Researcher: The target is a DUF3237 family protein from Betaproteobacteria, possibly just one domain of it: MPILGGEVHGNDWTARVLRGGADFQMIVNQSLAELDARYVLETDAGDMIFVQNRAVRTAPPEVMARLIRGEKVDPQLVYFRCTPQFETASKTLSWISEKLFIGTGARHPDKVVMRFFEVM

The starting binder is a nanobody of 126 residues: DVQLVESGGGLVQAGGSLRLSCAASGFTFSTYSTYWGRQAPGKGREWVSGIRYDGRSTAYASSVKGRFTISRDNAKNTLYLQMNNLKPEDTALYYCVKKSDNGIWIYNPDDDDYYWGQGTQVTVSS

A model of the two together, with the target as the first chain:
């Protein structure tokens, strides 16, 4: 699944998702999908951040079928969690590769919304 | 009731300085990162500068780097933007922003996830 772009809203920085990344999805069974996404962020300051984000998405089979058909589904019916990893040569953002993150996702018909949280 | 109230804008000649303030209330300011945005006439919103909740990290748009300095005072629940060497292209409505959580957001669809101040006008004359 190619990644075509996106906006990134960090707390103290903003970025865009560069075209050319991919989200590798494996439908393991009727209730489980595994995701491995790889892409690059370019900050407004010009720094590059490489992202590898592994996730699981689980739901009852009938809910998963609705998602696959592109129907709008209440995110509360879906378990969608991830563990992103970051690499960067940025001096001001080097801290991001030194922390563990967990995240949540929500799949919409036209996009995937992700939120990544630093494990404190 | 989250409230963000900006002040410190005004009319200033090119090369001048202004200091903007944003008074925050209705949430625990010291646990939320915040940032400054601006909107010039006839243009979209532009992110200007952000600062981590603990002040550990700051970032600036390339157009303002070296001229603007963001800071915060958690004891006073206040966010600041020191603007030096102002240029006419800095003319805009400046507003402070709080996200509903401290996450890094990918593909952000809704205004409901942001809290915005009313803004303070900065006008830089030639």
């Amino acid at each position: 699944m190619p990644i075509l772009g996106g906006e990134v809203h960090g707390n103290d920085w903003t970025a865009r998702v560069l075209r050319g990344g991919a989200d590798f999805q494996m439908i393991v069974n009727q209730s489980l999908a595994e995701l491995d996404a790889r892409y690059v962020l370019e900050t407004d300051a010009g720094d590059m951040i490489f992202v590898q984000n592994r996730a699981v998405r689980t739901a009852p089979p009938e809910v998963m079928a609705r998602l696959i058909r592109g129907e709008k589904v209440d995110p509360q019916l879906v378990y969608f969690r991830c563990t992103p990893q970051f690499e960067t040569a940025s001096k001001t953002l080097s801290w991001i590769s030194e922390k563990l993150f967990i995240g949540t996702g929500a799949r919409h018909p036209d996009k995937v919304v992700m939120r990544f949280f630093e494990v404190m | 009731d989250v409230q963000l109230v900006e002040s410190g804008g005004g009319l200033v000649q090119a090369g001048g300085s202004l200091r903007l303030s944003c008074a925050a209330s209705g949430f625990t300011f010291s646990t939320y990162s915040t940032y400054w945005g601006r909107q010039a006439p006839g243009k979209g919103r532009e992110w200007v500068s952000g600062i981590r909740y603990d002040g550990r990290s700051t970032a600036y748009a390339s157009s303002v780097k070296g001229r603007f300095t963001i800071s915060r005072d958690n004891a006073k629940n206040t966010l600041y933007l020191q603007m030096n060497n102002l240029k006419p292209e800095d003319t805009a409505l400046y507003y402070c922003v709080k996200k509903s959580d401290n996450g890094i957001w990918i593909y952000n669809p809704d205004d409901d996830d942001y809290y915005w101040g009313q803004g303070t006008q900065v006008t830089v004359s030639s």

Where does it sit?

Modeller: Numbering each chain sequentially, the binder's CDR3 pairs backbone to backbone with target strands at Glu7, His9, Met114 and Phe116. CDR1 and CDR2 reach the target's Asn11 and Asp12 loop, and salt bridges form with its Arg115 and Glu118. All structures and outcomes here come from computation, not experiment.

Researcher: Does W105T leave the nanobody binding better or worse than the starting sequence?

Modeller: Far worse, by prediction. Trp105 in CDR3 makes a backbone hydrogen bond with target His9 and rests against target Arg115. With threonine, no reliable pose emerges. This sequence may depend on the large ring to steady its loop, so it remains the parent.

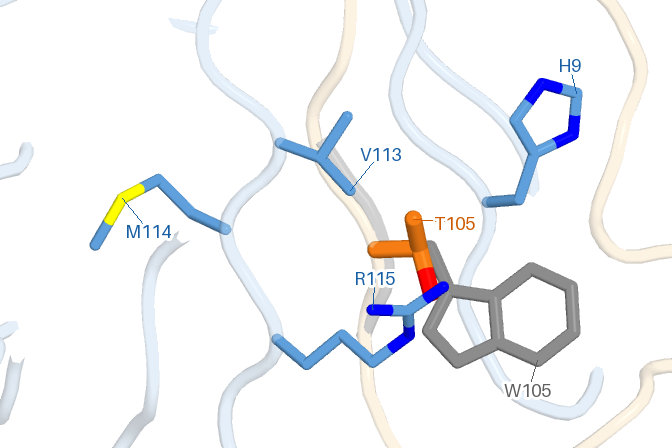
W105T beside target His9 and Arg115, with the old side chain gray, the new one orange and target residues blue. In every panel, a dashed line is a polar contact in that particular model; the text follows the consensus of the predictions, so the two can differ.

Researcher: How does W105T/Y107G affect recognition?

Modeller: Predicted recognition suffers. Binder Tyr107 pairs its backbone with target Glu7, so both mutations fall in the strand-pairing stretch. The mutant has no dependable pose to explain the loss, and neither mutation is kept.

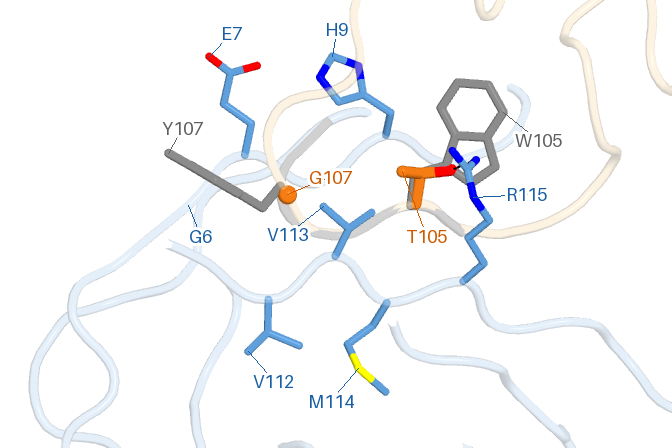
W105T/Y107G near target Glu7, His9 and Arg115.

Researcher: G50S/Y53N would impair recognition. True?

Modeller: True, according to the prediction. In CDR2, Gly50 only grazes target Asn11 and Asp12, and Tyr53 grazes target Met120. The mutant's placement is uncertain, and such faint contacts don't explain why. The parent stays.

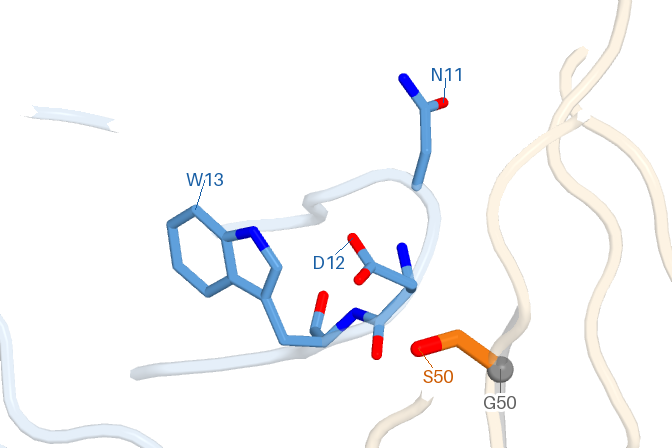
G50S, laid onto the parent's pose, near target Asn11, Asp12 and Trp13.

Researcher: Is Y35K/D113E worth synthesizing for tighter binding?

Modeller: Likely yes, as it is predicted to bind better. In CDR1, Tyr35 brushes target Asn11, and lysine brushes Gly10 too. In CDR3, Glu113 keeps the salt bridge that aspartate makes with target Arg115. Binder Lys99 gains packing against Asn11, while binder Trp47 and Ile104 lose theirs against target Trp13 and Phe116, respectively. Long, flexible side chains may fit this polar surface better, though neither can be credited alone. Both enter the parent sequence.

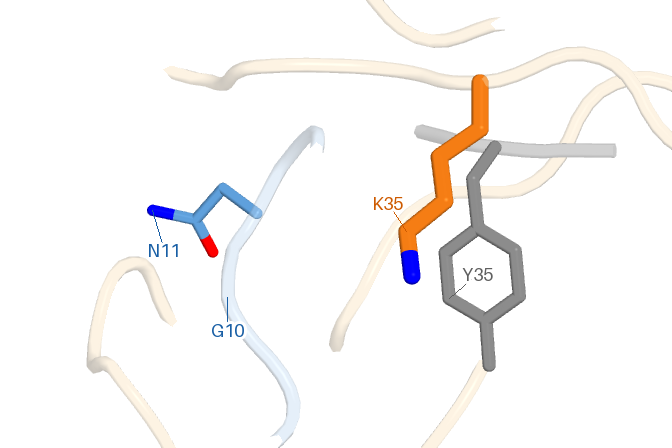
Y35K beside target Gly10 and Asn11.

Researcher: Evaluate the effect of R56N/Y107L on affinity.

Modeller: Predicted affinity drops sharply. In this parent, CDR2's Arg56 forms a salt bridge with target Glu98. Binder Tyr107, besides its backbone pairing, lies against target Val113 and Arg115 and hydrogen bonds to the latter. Asparagine lacks the charge and leucine the hydroxyl, but with no trustworthy pose the blame can't be divided. Both are dropped.

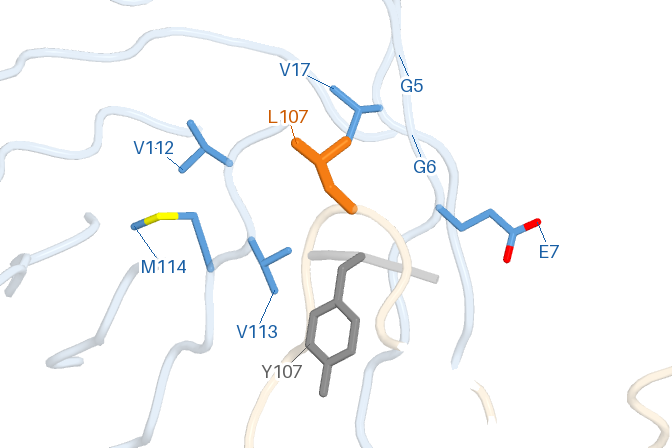
Y107L among target Glu7, Val112, Val113 and Met114.

Researcher: Would W105T, made on the present parent, outcompete it?

Modeller: No, it is predicted to lose badly. Binder Trp105 now leans on both target His9 and Arg115, and the threonine mutant again finds no convincing pose. The ring seems to matter in this background too, so it stays.

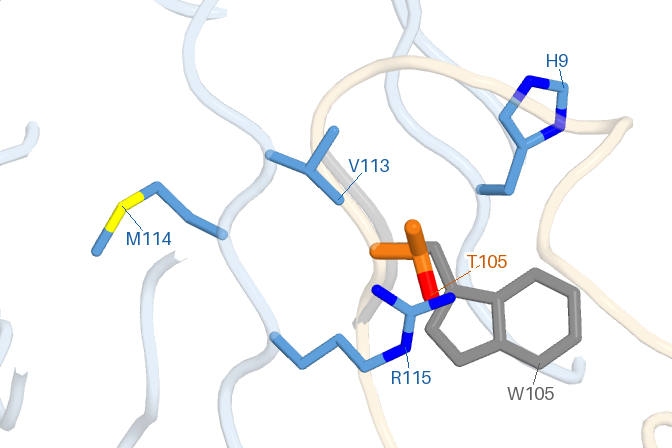
W105T near target His9, Val113, Met114 and Arg115.

Researcher: Does the R52G mutant bind more or less tightly than the parent?

Modeller: Less tightly, as modelled. Arg52 in CDR2 lies against target Trp95 and forms a salt bridge with target Glu118, while glycine merely skims target Asp12. Binder Ser57 also loses its hydrogen bond to the backbone of target Thr92. Arginine sits near a like charge, the target's Lys99, but its contacts apparently outweigh that repulsion. It is retained.

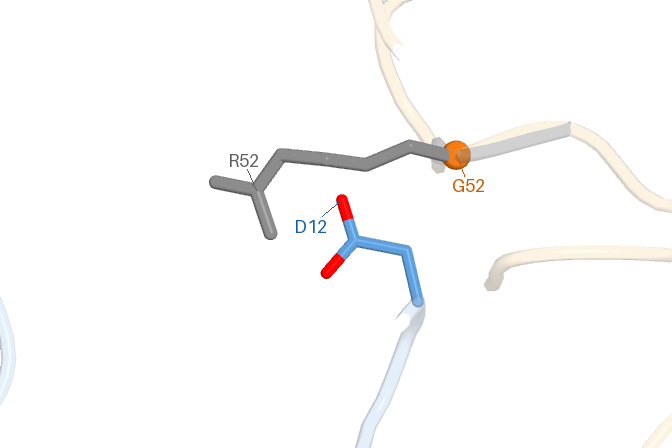
R52G near target Asp12, with the old binder laid onto the new pose.

Researcher: Help me understand what A59T/I106L does to recognition.

Modeller: Predicted recognition improves. In CDR2, Ala59 hardly reaches target Asp12, whereas threonine hydrogen bonds to its backbone. In CDR3, Leu106 keeps isoleucine's backbone pairing with target Met114 and its contacts with Val8, Met114 and Phe116, and adds target Tyr39. Either the new polar bond or the broader hydrophobic fit could be responsible. Both are carried forward.

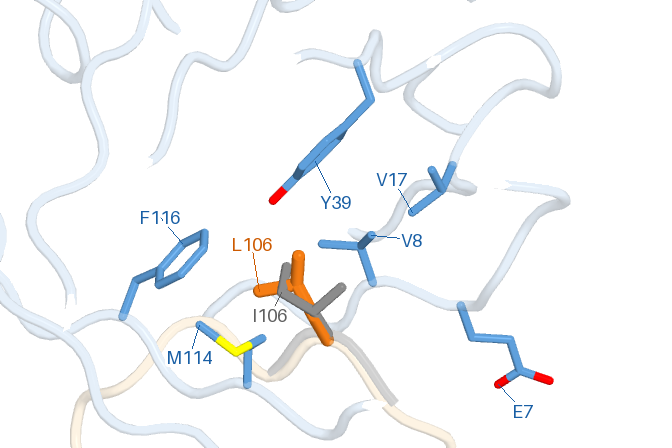
I106L among target Val8, Tyr39, Met114 and Phe116.

Researcher: K99Q/G103Y/W105N would impair recognition. Is that so?

Modeller: Yes, it is predicted to be severely impaired. Binder Lys99 hydrogen bonds to target Asn11 and the backbone of His9 and Gly10. Binder Gly103 sits close to target His9, Asn11, Phe116 and Phe117, where tyrosine may not fit, and Trp105's contact with target Arg115 is also at stake. No credible pose remains to separate these possibilities, and the parent is unchanged.

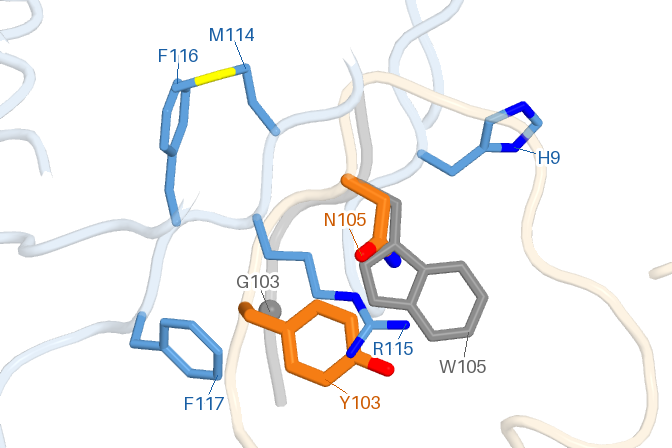
W105N and G103Y near target His9, Arg115, Phe116 and Phe117.

Researcher: Is S33G worth making if I want tighter binding?

Modeller: Probably, since modelled binding improves. Ser33 in CDR1 presses against target Asn11, glycine only just touches it, and binder Lys99 loses its hydrogen bond to Asn11. Those losses don't explain a gain, though glycine might give the target loop more room. It joins the parent sequence.

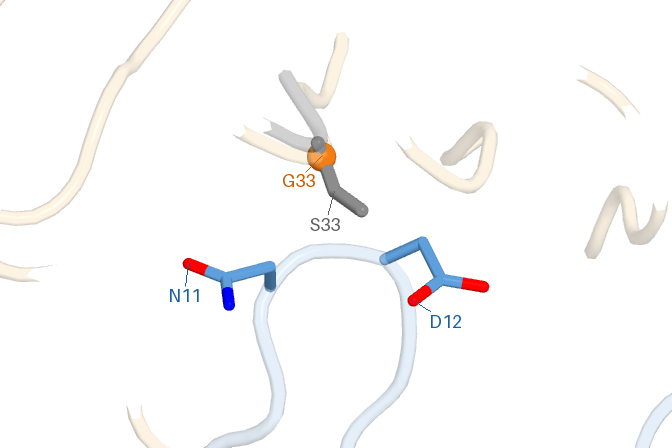
S33G beside target Asn11 and Asp12.

Researcher: What does L106I/P109I do to affinity?

Modeller: Computed affinity decreases. Binder Ile106 keeps the backbone pairing with target Met114 but stops packing against that residue. Pro109 in CDR3 rests on target His9, while isoleucine only grazes target Glu7. Binder Tyr107 also loses hold of target Arg115. Despite some gains elsewhere, this end of the loop seems less well seated, and the pair is set aside.

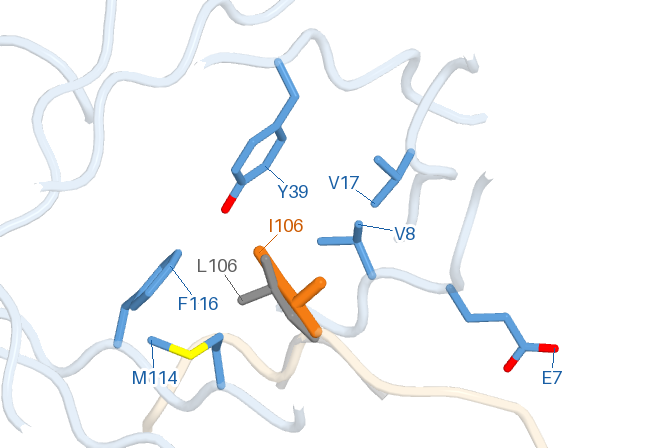
L106I among target Val8, Tyr39, Met114 and Phe116.

Researcher: Would T59Y/P109Q outcompete the parent?

Modeller: No, the prediction has it losing. Binder Thr59 hydrogen bonds to target Asp12's backbone and touches Trp13, and tyrosine trades both for target Ala45. Binder Gln109 leaves target His9 for Val113 and Arg115. Binder Leu106 also comes away from target Val8, Tyr39 and Phe116, so the new contacts may cost a better hydrophobic fit. Neither mutation is kept.

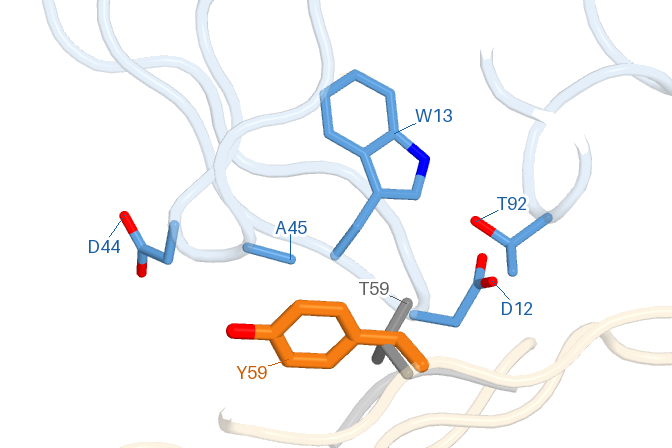
T59Y near target Asp12, Trp13 and Ala45.

Researcher: On this parent, does W105T strengthen or weaken the nanobody's hold on the target?

Modeller: It is predicted to strengthen it. Binder Thr105 keeps the backbone bond with target His9, still lies against target Arg115, and adds a hydrogen bond to it. Binder Gly33 and Lys35 gain hydrogen bonds to target Asn11 and Gly10, respectively, though binder Lys99 and Asn102 lose bonds nearby. Threonine suits a strand and offers arginine a hydroxyl. Since it last failed alone, the parent has acquired A59T, I106L and S33G, which may hold the loop well enough to spare the ring. W105T is carried forward.

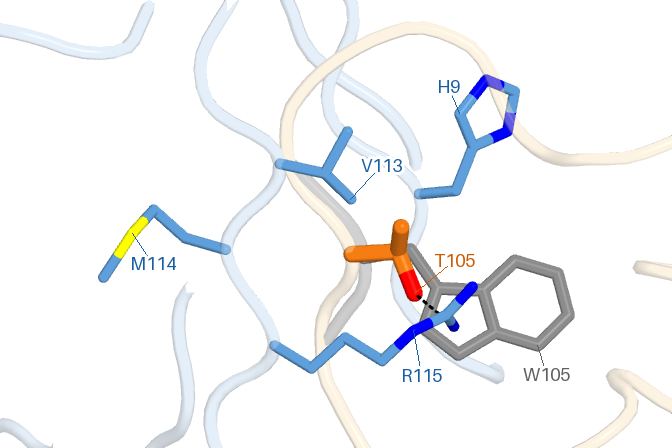
W105T alongside target His9, Val113, Met114 and Arg115.

Researcher: How would T59H/L106A/Y107W affect recognition?

Modeller: Predicted recognition suffers greatly. Binder His59 hydrogen bonds to target Asp12 and Thr92, and Trp107 spreads across target Ile3, Gly5, Val17, Tyr39, Val112 and Met114. But Ala106 gives up leucine's contacts with target Val8 and Tyr39, and binder Thr31 and Tyr53 lose packing against target Met120 and Glu118, respectively. The added bulk may not make up for shrinking position 106, though no single cause is isolated. The parent stays.

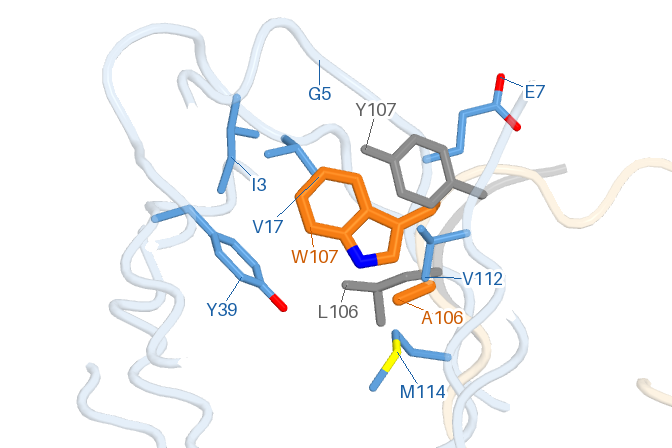
Y107W and L106A among target Ile3, Val17, Tyr39, Val112 and Met114.

Researcher: K99D would impair recognition. True?

Modeller: True, and the predicted loss is large. Binder Lys99 lies against target His9 and Asn11, close to positively charged target Arg115. An acid might seem a better neighbour, yet the mutant has no reliable pose. Lysine's reach, or its charge beside the binder's own Asp101 and Glu113, may help organize the loop. It is retained.

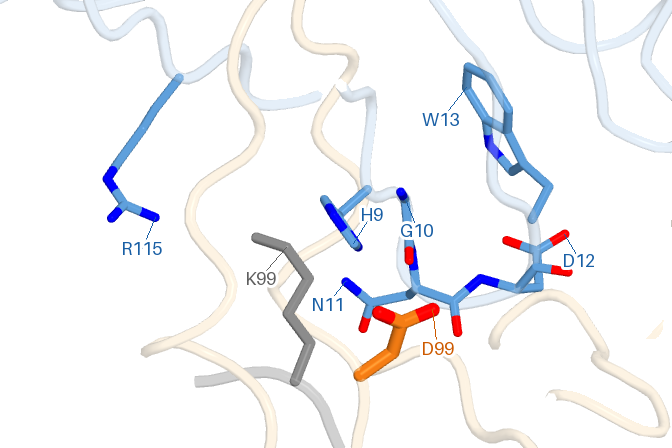
K99D, laid onto the parent's pose, near target His9, Asn11 and Arg115.

Researcher: Is L106I/Y107G/P109I worth synthesizing?

Modeller: Likely yes, with tighter binding predicted. Binder Ile106 holds target Val8 and Phe116 but lets go of Tyr39. Binder Gly107 loses tyrosine's contact with target Val112, both backbone pairings survive, and Ile109 takes over proline's contact with target His9. The contacts don't account for the gain. L106I/P109I lost earlier, so Gly107 or the inherited Thr105 may let the loop accommodate them. All three are kept.

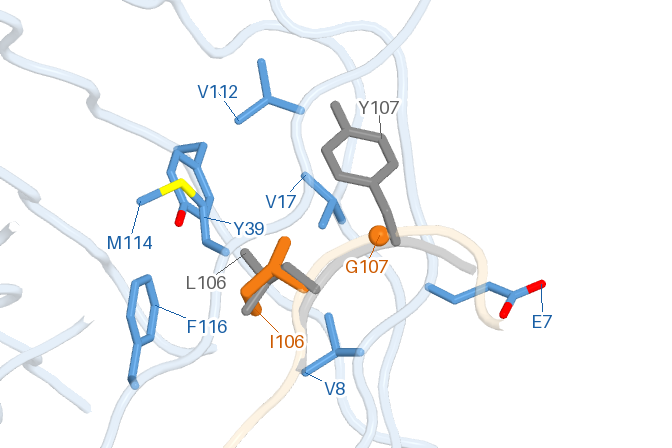
L106I and Y107G near target Glu7, Val8, Val112, Met114 and Phe116.

Researcher: Evaluate the effect of Y53I on affinity.

Modeller: Predicted affinity decreases. Binder Tyr53 now hydrogen bonds to target Glu118 and lies against it and Met120. Isoleucine makes no lasting target contact, and binder Arg56 loses its salt bridge with target Glu98. The ring's reach and hydroxyl probably help seat CDR2, so tyrosine stays.

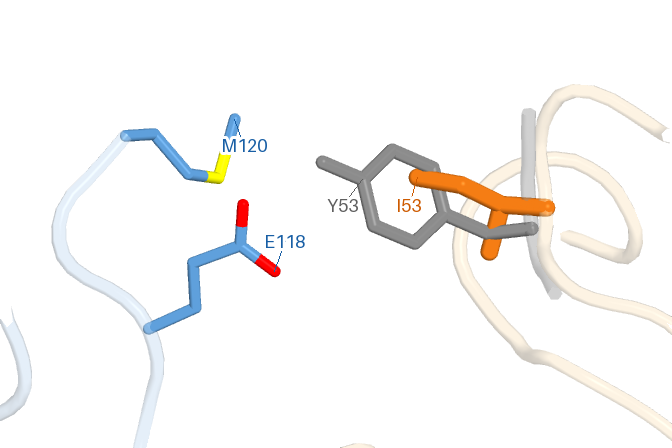
Y53I beside target Glu118 and Met120.

Researcher: Which design comes out best overall?

Modeller: The one carrying S33G/Y35K/A59T/W105T/Y107G/P109I/D113E, with position 106 back at isoleucine. It is predicted to bind far better than the start, with a confidently modelled interface: DVQLVESGGGLVQAGGSLRLSCAASGFTFSTYGTKWGRQAPGKGREWVSGIRYDGRSTTYASSVKGRFTISRDNAKNTLYLQMNNLKPEDTALYYCVKKSDNGITIGNIDDDEYYWGQGTQVTVSS

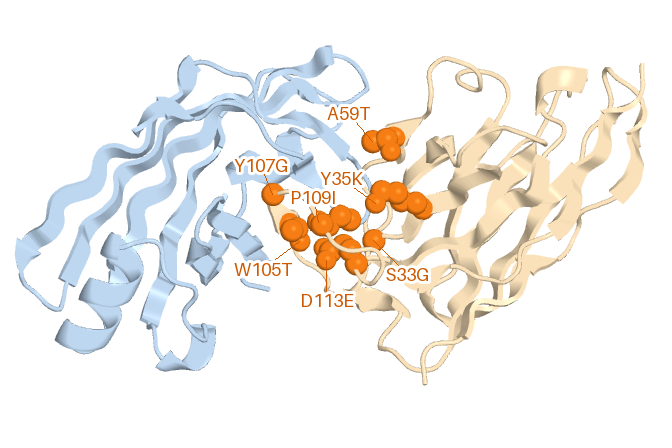
The final complex, with the target pale blue, the binder pale orange and side chains that differ from the start as orange spheres.

Researcher: So what does this target want from a binder?

Modeller: The predictions favor a CDR3 whose residues 104 to 107 pair backbones with target Phe116, His9, Met114 and Glu7. They favor hydrophobic side chains at binder 104, against target Trp13 and Phe101, and at 106, against Val8 and Phe116, where isoleucine or leucine can serve. Acids at binder 101 and 113 meet target Arg115, and binder 99 does best as lysine.

Along the target's Gly10 to Trp13 loop, the favored binder has Gly33, Lys35 and Thr59. In CDR2, Arg52 and Tyr53 engage target Glu118, and Arg56 meets target Glu98.

The predictions discourage stripping those CDR2 side chains or reversing the charge at binder 99. Mutants with a bulky residue at 59 or alanine at 106 also lose, though only alongside other mutations. Thr105 and Gly107 are favored only in the later backgrounds, so each needs judging in the sequence that will carry it.